The starting design is a 65-residue helical minibinder that rests its second and third helices against the target, a probable chorismate pyruvate-lyase from Burkholderiaceae. All structures and binding effects described here come from computation, with nothing measured in the lab.

Target: MSRALHSPWQWHVPRIDLSHTHWLTDSGSLTQKLKNHCQHFSVQRINQLSSPLSLSETIPMQLPRGRSVLQRQVLLICNGVPAVFAHTVTPIERVGRDWPFFNQLGNRALGVALFSNPLIRRDSFEYTRLCSQDDLYQMAQRALNGHGFDIALPSHLWARRCVFTHTRHANSRMMVTEVMLPSVYALQPTP

Starting design: MSIDDFDFDKLRDEKNLKKFAKFLAKKYGEDAEDIFEIFLLSRKGLSKDQFKEYLKEFHEALEER

Here is the predicted structure of the unmutated complex.
Amino acid sequence: MSRALHSPWQWHVPRIDLSHTHWLTDSGSLTQKLKNHCQHFSVQRINQLSSPLSLSETIPMQLPRGRSVLQRQVLLICNGVPAVFAHTVTPIERVGRDWPFFNQLGNRALGVALFSNPLIRRDSFEYTRLCSQDDLYQMAQRALNGHGFDIALPSHLWARRCVFTHTRHANSRMMVTEVMLPSVYALQPTP
Amino acid sequence: MSIDDFDFDKLRDEKNLKKFAKFLAKKYGEDAEDIFEIFLLSRKGLSKDQFKEYLKEFHEALEER
């Protein structure tokens, strides 16, 4: 296990507090779940740009490190407080044909769109416990700081990821990674 | 009513788009709004011929479920 590169991803659910686990393991739309747990839901786009595929993403995406991907990062915000940092990648050459909605999203949540689309199949989740040395942890910190959120992150953050595959176009994948921020665990179902 | 009733030419008309949205709402419930929005965003990003192919693929995928 590499100490400095990234925390390992695993598909079995880690043993943690049951009141927190349901946020990681729910197989439904995380966006819809968030909407059901707050009075005001919004999305803050952080960026959408070309980026090289990271080492930790190569195996699930079945692509070499450094491959040019379109990257989208957002904060999912509940009652004015960021609850989830989302990081999405897909190969640039696939976007126009296979994911034509992607560049049209603006401040819309992507996960709901992918979950409901019949042309898209979702794989199983993988999970990880991020520490402050992980790139994803640092990306989440920068997104919060860069948008004026004064939120103290704990030493570790839970994240999940899954690959979405186009059912008609071979080898076309989009991976969504969701980092759970501290506020998500305090959310309660709305009446 | 089936998705075959909503071809490319009919879906240019706003009245037929409303009918399509109602069809989706009846068939998919709470997911319908998101499905419809993704459909509209995809149409905006695709040429006429690409969108016709998208409709075929969409319909086939729905039938496989």

The binder's second helix covers the target's Pro100 and Phe101 and a helical stretch from Gln104 to Ser116. Its third helix lies over the target's Pro118 and Leu119 and pairs two glutamates with Arg168. This design is the first template, and each variant is compared with the template of the moment.

The first variant changes Ile38 to Tyr and Phe58 to His. Ile38 sits against the target's Phe101 and Ala113, and Phe58 against Pro118. Predicted binding is much weaker, and the model finds no reliable placement for the binder. Both changes bring polar groups to greasy contacts, and tyrosine adds bulk, so either could be responsible.

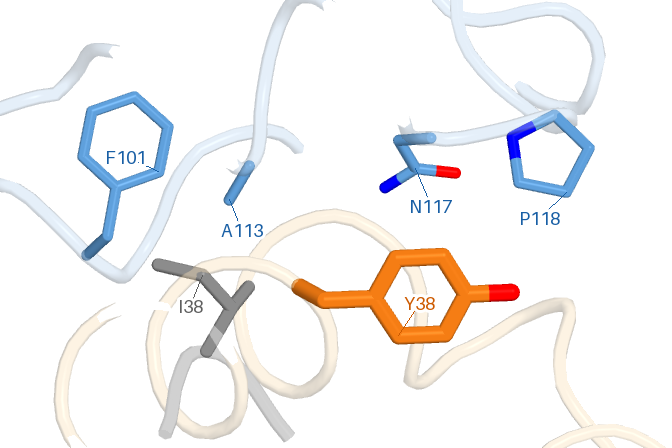
Ile38 to Tyr near the target's Phe101, Ala113, Asn117 and Pro118, with the old side chain gray, the new one orange and target residues blue. In every panel, a dashed line is a polar contact in that particular model; the discussion ignores those that don't recur across predictions.

Next, Asp34 goes to Glu and Leu41 to Val, both in the second helix. Asp34 touches the target's Val112, while Leu41 spans Phe101, Gln104 and Arg108. The pair is predicted to boost binding and becomes the template. Glu34 keeps Val112 and adds a hydrogen bond to Ser116, and Val41 retains only Phe101. In the third helix, Tyr54 gains a hydrogen bond to the target's Asn117 and Phe58 reaches Leu119. A longer acid and a shorter hydrophobe may let the binder settle differently, though their contributions cannot be separated.

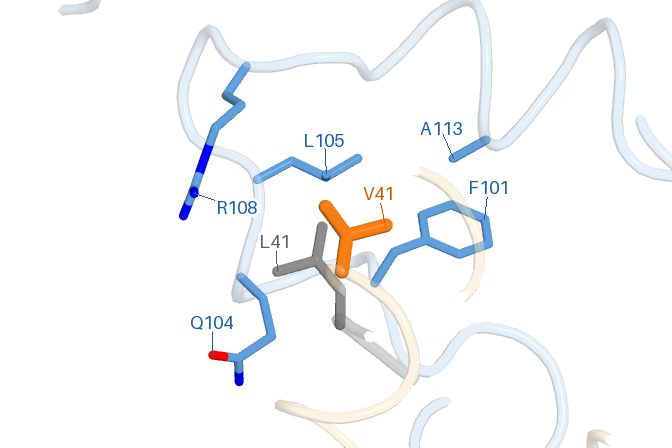
Leu41 to Val among the target's Phe101, Gln104, Leu105, Arg108 and Ala113.

In the third helix, Glu57 to Gly is combined with Ala61 to Thr. Glu57 hydrogen bonds to the target's His169, and Ala61 rests on Pro118. This variant is predicted to bind far worse. Thr61 still meets Pro118, but Gly57 loses the hydrogen bond and only grazes Leu119 and Arg168. Both new residues are also poorer helix formers, which may add to the cost.

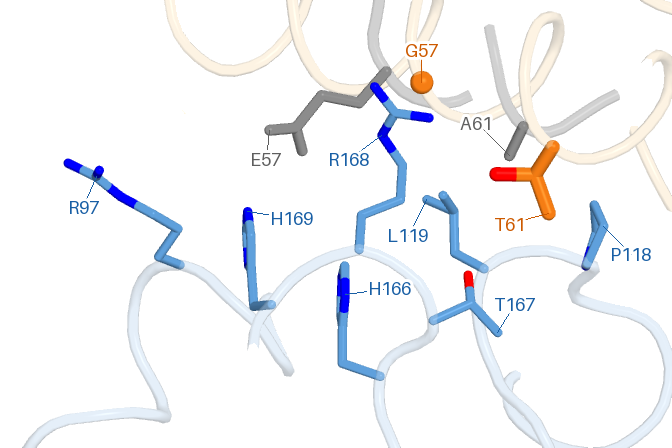
Glu57 to Gly and Ala61 to Thr, with target residues including Pro118, Leu119, Arg168 and His169.

Arg43 to Lys alters a second-helix residue that has no lasting contact with the target. The swap is computed to be strongly unfavorable. Lys43 makes no regular contact either, yet the Tyr54 bond to the target's Asn117 and the Phe58 contact with Leu119 disappear, while others form, including a salt bridge from the binder's Glu53 to Arg97. The interface shifts, but the contacts do not explain why so mild a change costs so much.

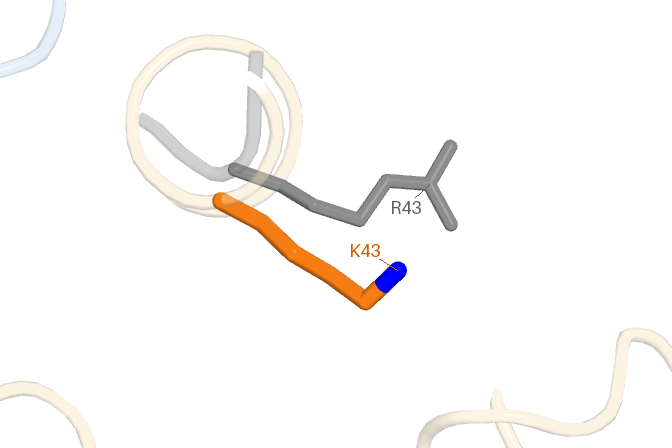
Arg43 to Lys, with no target residue close enough to draw.

Another variant takes Phe58 to Met and Ala61 to Gly. Both original residues touch the target's Pro118, and Phe58 also covers Leu119. Predicted binding falls sharply. Met58 keeps both partners and adds Asn117, while Gly61 only skims Pro118 and Arg168. A flexible chain may cover this patch less snugly than a ring, and glycine may loosen the helix.

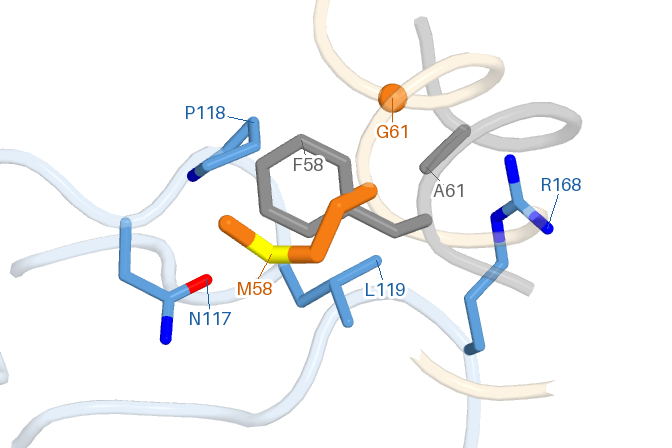
Phe58 to Met and Ala61 to Gly beside the target's Asn117, Pro118, Leu119 and Arg168.

Glu57 to Gln comes with Leu62 to Asp, changing the binder's link to His169 and one of its contacts with Pro118. Together they are predicted to diminish binding greatly, leaving the binder's position uncertain. Aspartate is a poor partner for a nonpolar proline ring, and glutamine removes a negative charge near the target's Arg168. Either could matter.

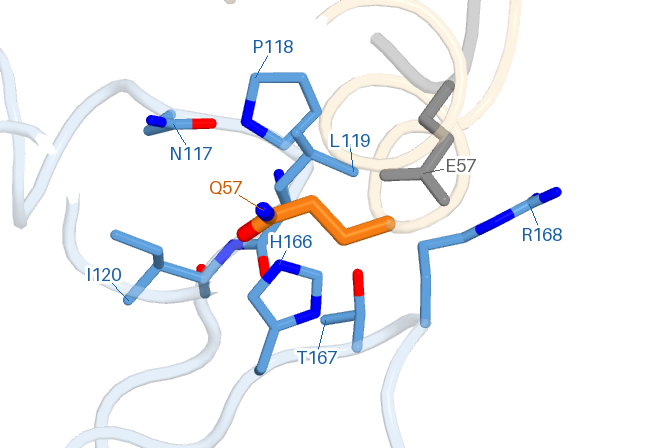
Glu57 to Gln, overlaid on the template's pose, with target residues including Pro118, Leu119 and Arg168.

The next pairing is Lys44 to Asn and Leu62 to Met. Lys44 touches the target's Gln104 and lies near the like-charged Arg108, and Leu62 meets Pro118. The variant is predicted to bind much worse, with no dependable docked arrangement. Any relief of charge repulsion is evidently not enough. The shorter asparagine may miss Gln104, or methionine may fit Pro118 less well.

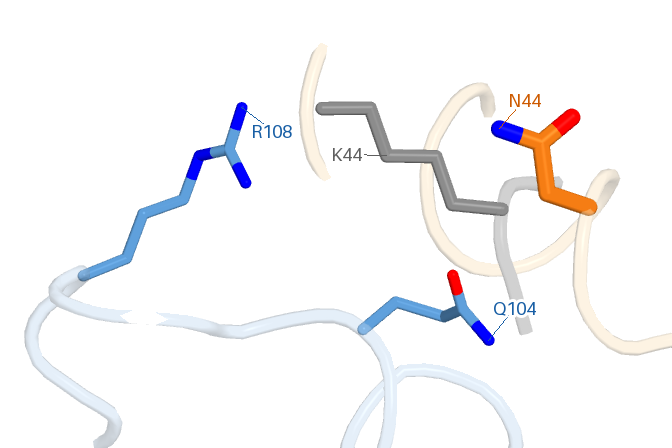
Lys44 to Asn near the target's Gln104 and Arg108.

Glu37 to Ile and Gly45 to Asp alter two light contacts of the second helix. Glu37 brushes the target's Arg108, Ala109 and Val112, and Gly45 brushes Gly96, Pro100 and Gln104. The combination is computed to be very unfavorable. Ile37 lies against Ala109 and Ala113, and Asp45 hydrogen bonds to Asn103, but the binder's Ile38 loses Val112, Ser116 and Asn117. The new contacts seem to come at the price of displacing the helix.

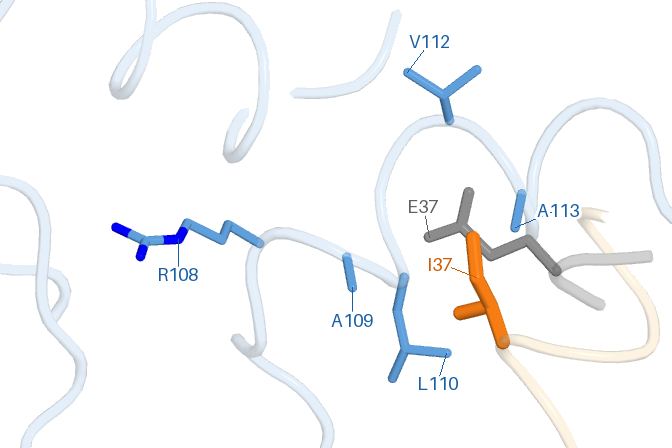
Glu37 to Ile beside the target's Arg108, Ala109, Leu110, Val112 and Ala113.

Asn16 to Pro falls in the first helix, at a residue that stays clear of the target. Predicted binding is essentially unchanged, and the template stays. Pro16 is also outside the interface, and the fold apparently tolerates a proline here.

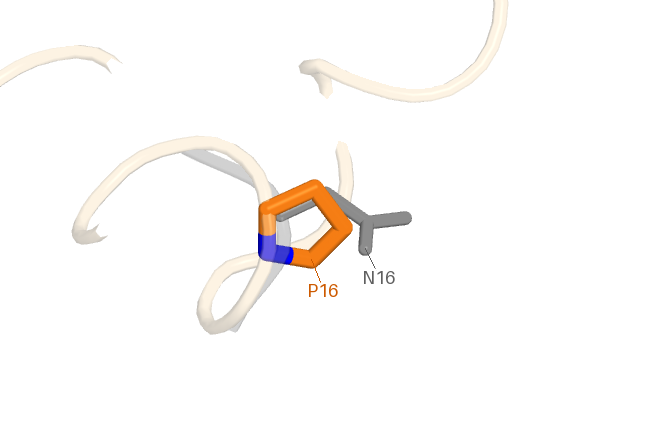
Asn16 to Pro, with no target residue within drawing range.

Ser42 to Gln lengthens a second-helix side chain that touches the target's Pro100. This is computed to be roughly neutral and is not kept. Gln42 holds the same contact, and additions elsewhere, such as the binder's Leu46 against Arg97, bring no clear benefit. The site seems to have room for a longer uncharged residue.

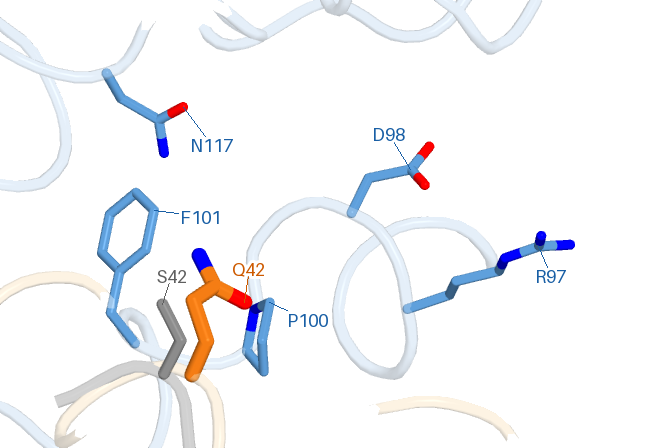
Ser42 to Gln near the target's Arg97, Asp98, Pro100, Phe101 and Asn117.

Glu60 to Asp shortens a third-helix acid that forms a salt bridge with the target's Arg168. The variant is predicted to bind about as well as the template, which remains in place. Asp60 preserves the bridge, suggesting that charge counts for more than length here.

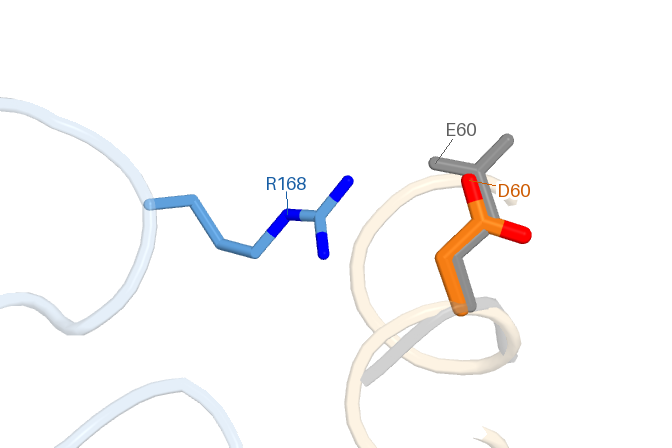
Glu60 to Asp opposite the target's Arg168.

Ser42 to Glu is then tried with Lys44 to His, changing the contacts with the target's Pro100 and Gln104. Predicted binding is far weaker, and no trustworthy complex emerges. Since the similarly sized glutamine is tolerated at 42, the trouble may be a charge beside Pro100, the loss of Lys44, or both.

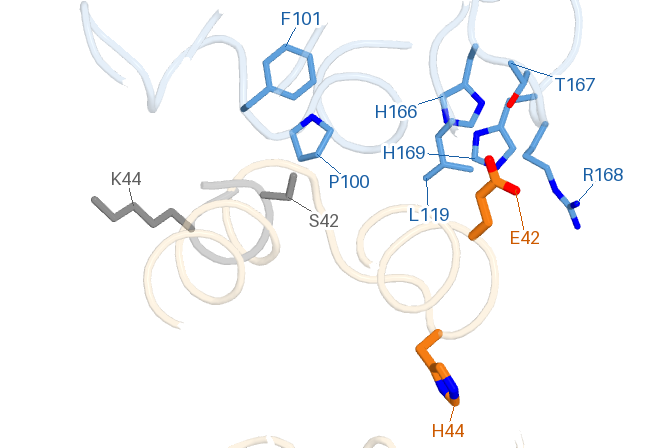
Ser42 to Glu and Lys44 to His, overlaid on the template's pose, with target residues including Pro100 and Phe101.

Ile38 to Met and Val41 to Ile both keep the second helix hydrophobic. In the template, Ile38 touches the target's Val112, Ser116 and Asn117, and Val41 touches Phe101. The changes are predicted to diminish binding substantially. Met38 turns to Phe101, Leu105 and Ala113, while Ile41 meets Phe101, Gln104 and Arg108, just as the original leucine does. The Tyr54 bond to Asn117 and the Glu60 bridge to Arg168 are lost. Longer side chains here may tilt the third helix away from its partners.

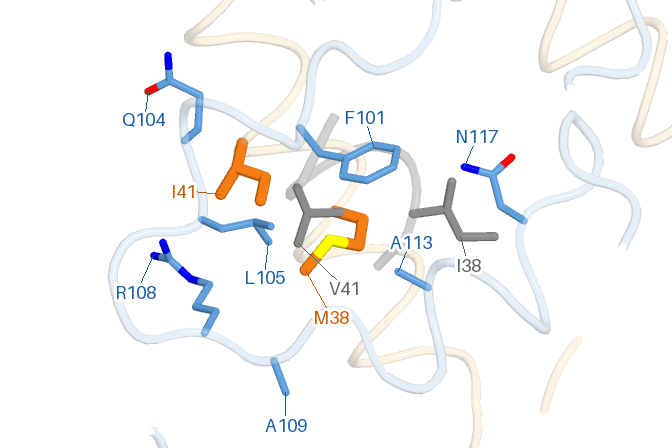
Ile38 to Met and Val41 to Ile, with target residues including Phe101, Gln104, Leu105, Arg108 and Ala113.

Ser42 to Ala removes the hydroxyl from the residue facing the target's Pro100. It is predicted to bind better and becomes the template. Ala42 touches Pro100 only lightly, but the neighboring Val41 gains a backbone hydrogen bond to the target's Gln104. A small, nonpolar, helix-favoring residue may seat this turn in a way that serine and glutamine do not.

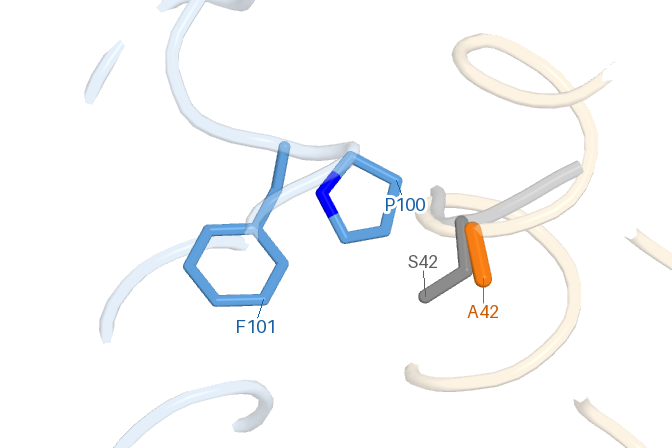
Ser42 to Ala next to the target's Pro100 and Phe101.

Arg12 to Tyr, in a binder loop, is paired with Asn16 to Pro. Neither original residue engages the target. Predicted binding is stronger, and both changes are kept. The new residues also stay off the target, so contacts do not explain the gain. Pro16 alone is neutral on the earlier template, which points to Tyr12 or the combination, perhaps acting through the binder's own fold.

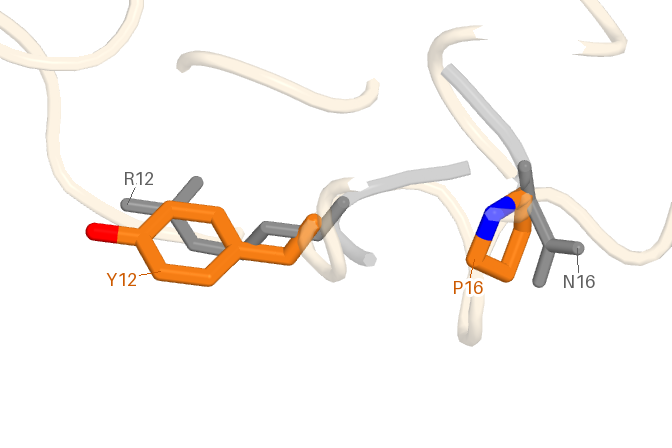
Arg12 to Tyr and Asn16 to Pro, with no target residue near enough to show.

That variant is the best overall. It carries Arg12 to Tyr, Asn16 to Pro, Asp34 to Glu, Leu41 to Val and Ser42 to Ala, and it is predicted to bind far better than the starting design, with a confidently modelled interface.

Final design: MSIDDFDFDKLYDEKPLKKFAKFLAKKYGEDAEEIFEIFLVARKGLSKDQFKEYLKEFHEALEER

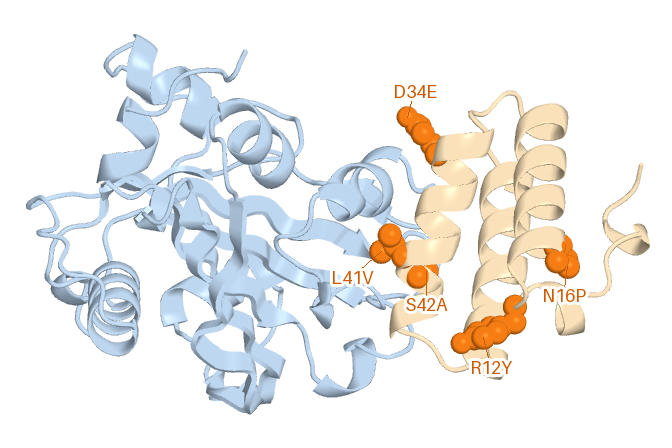
The final complex, with the target pale blue, the binder pale orange and side chains that differ from the start as orange spheres.

Against this target, the predictions favor compact side chains along the binder's second helix: Ile38 against the target's Val112 and Asn117, Val41 against Phe101 and Leu110, and Ala42 against Pro100. Glu34 and Glu37 flank Val112, and Lys44 meets Gln104. On the third helix, they favor nonpolar cover for the target's Pro118 and Leu119 from Phe58, Ala61 and Leu62, with Tyr54 also hydrogen bonding to Asn117. The target's Arg168 and His169 are matched by acids at binder positions 57, 60 and 64, and either Glu or Asp serves at 60.

The predictions argue against longer residues at 38 and 41, polar or charged groups facing Pro118, glycine in the third helix, and replacing Glu57 or Lys44, although these warnings rest on paired changes. They also favor keeping Arg43, which shows that a residue can matter without touching the target.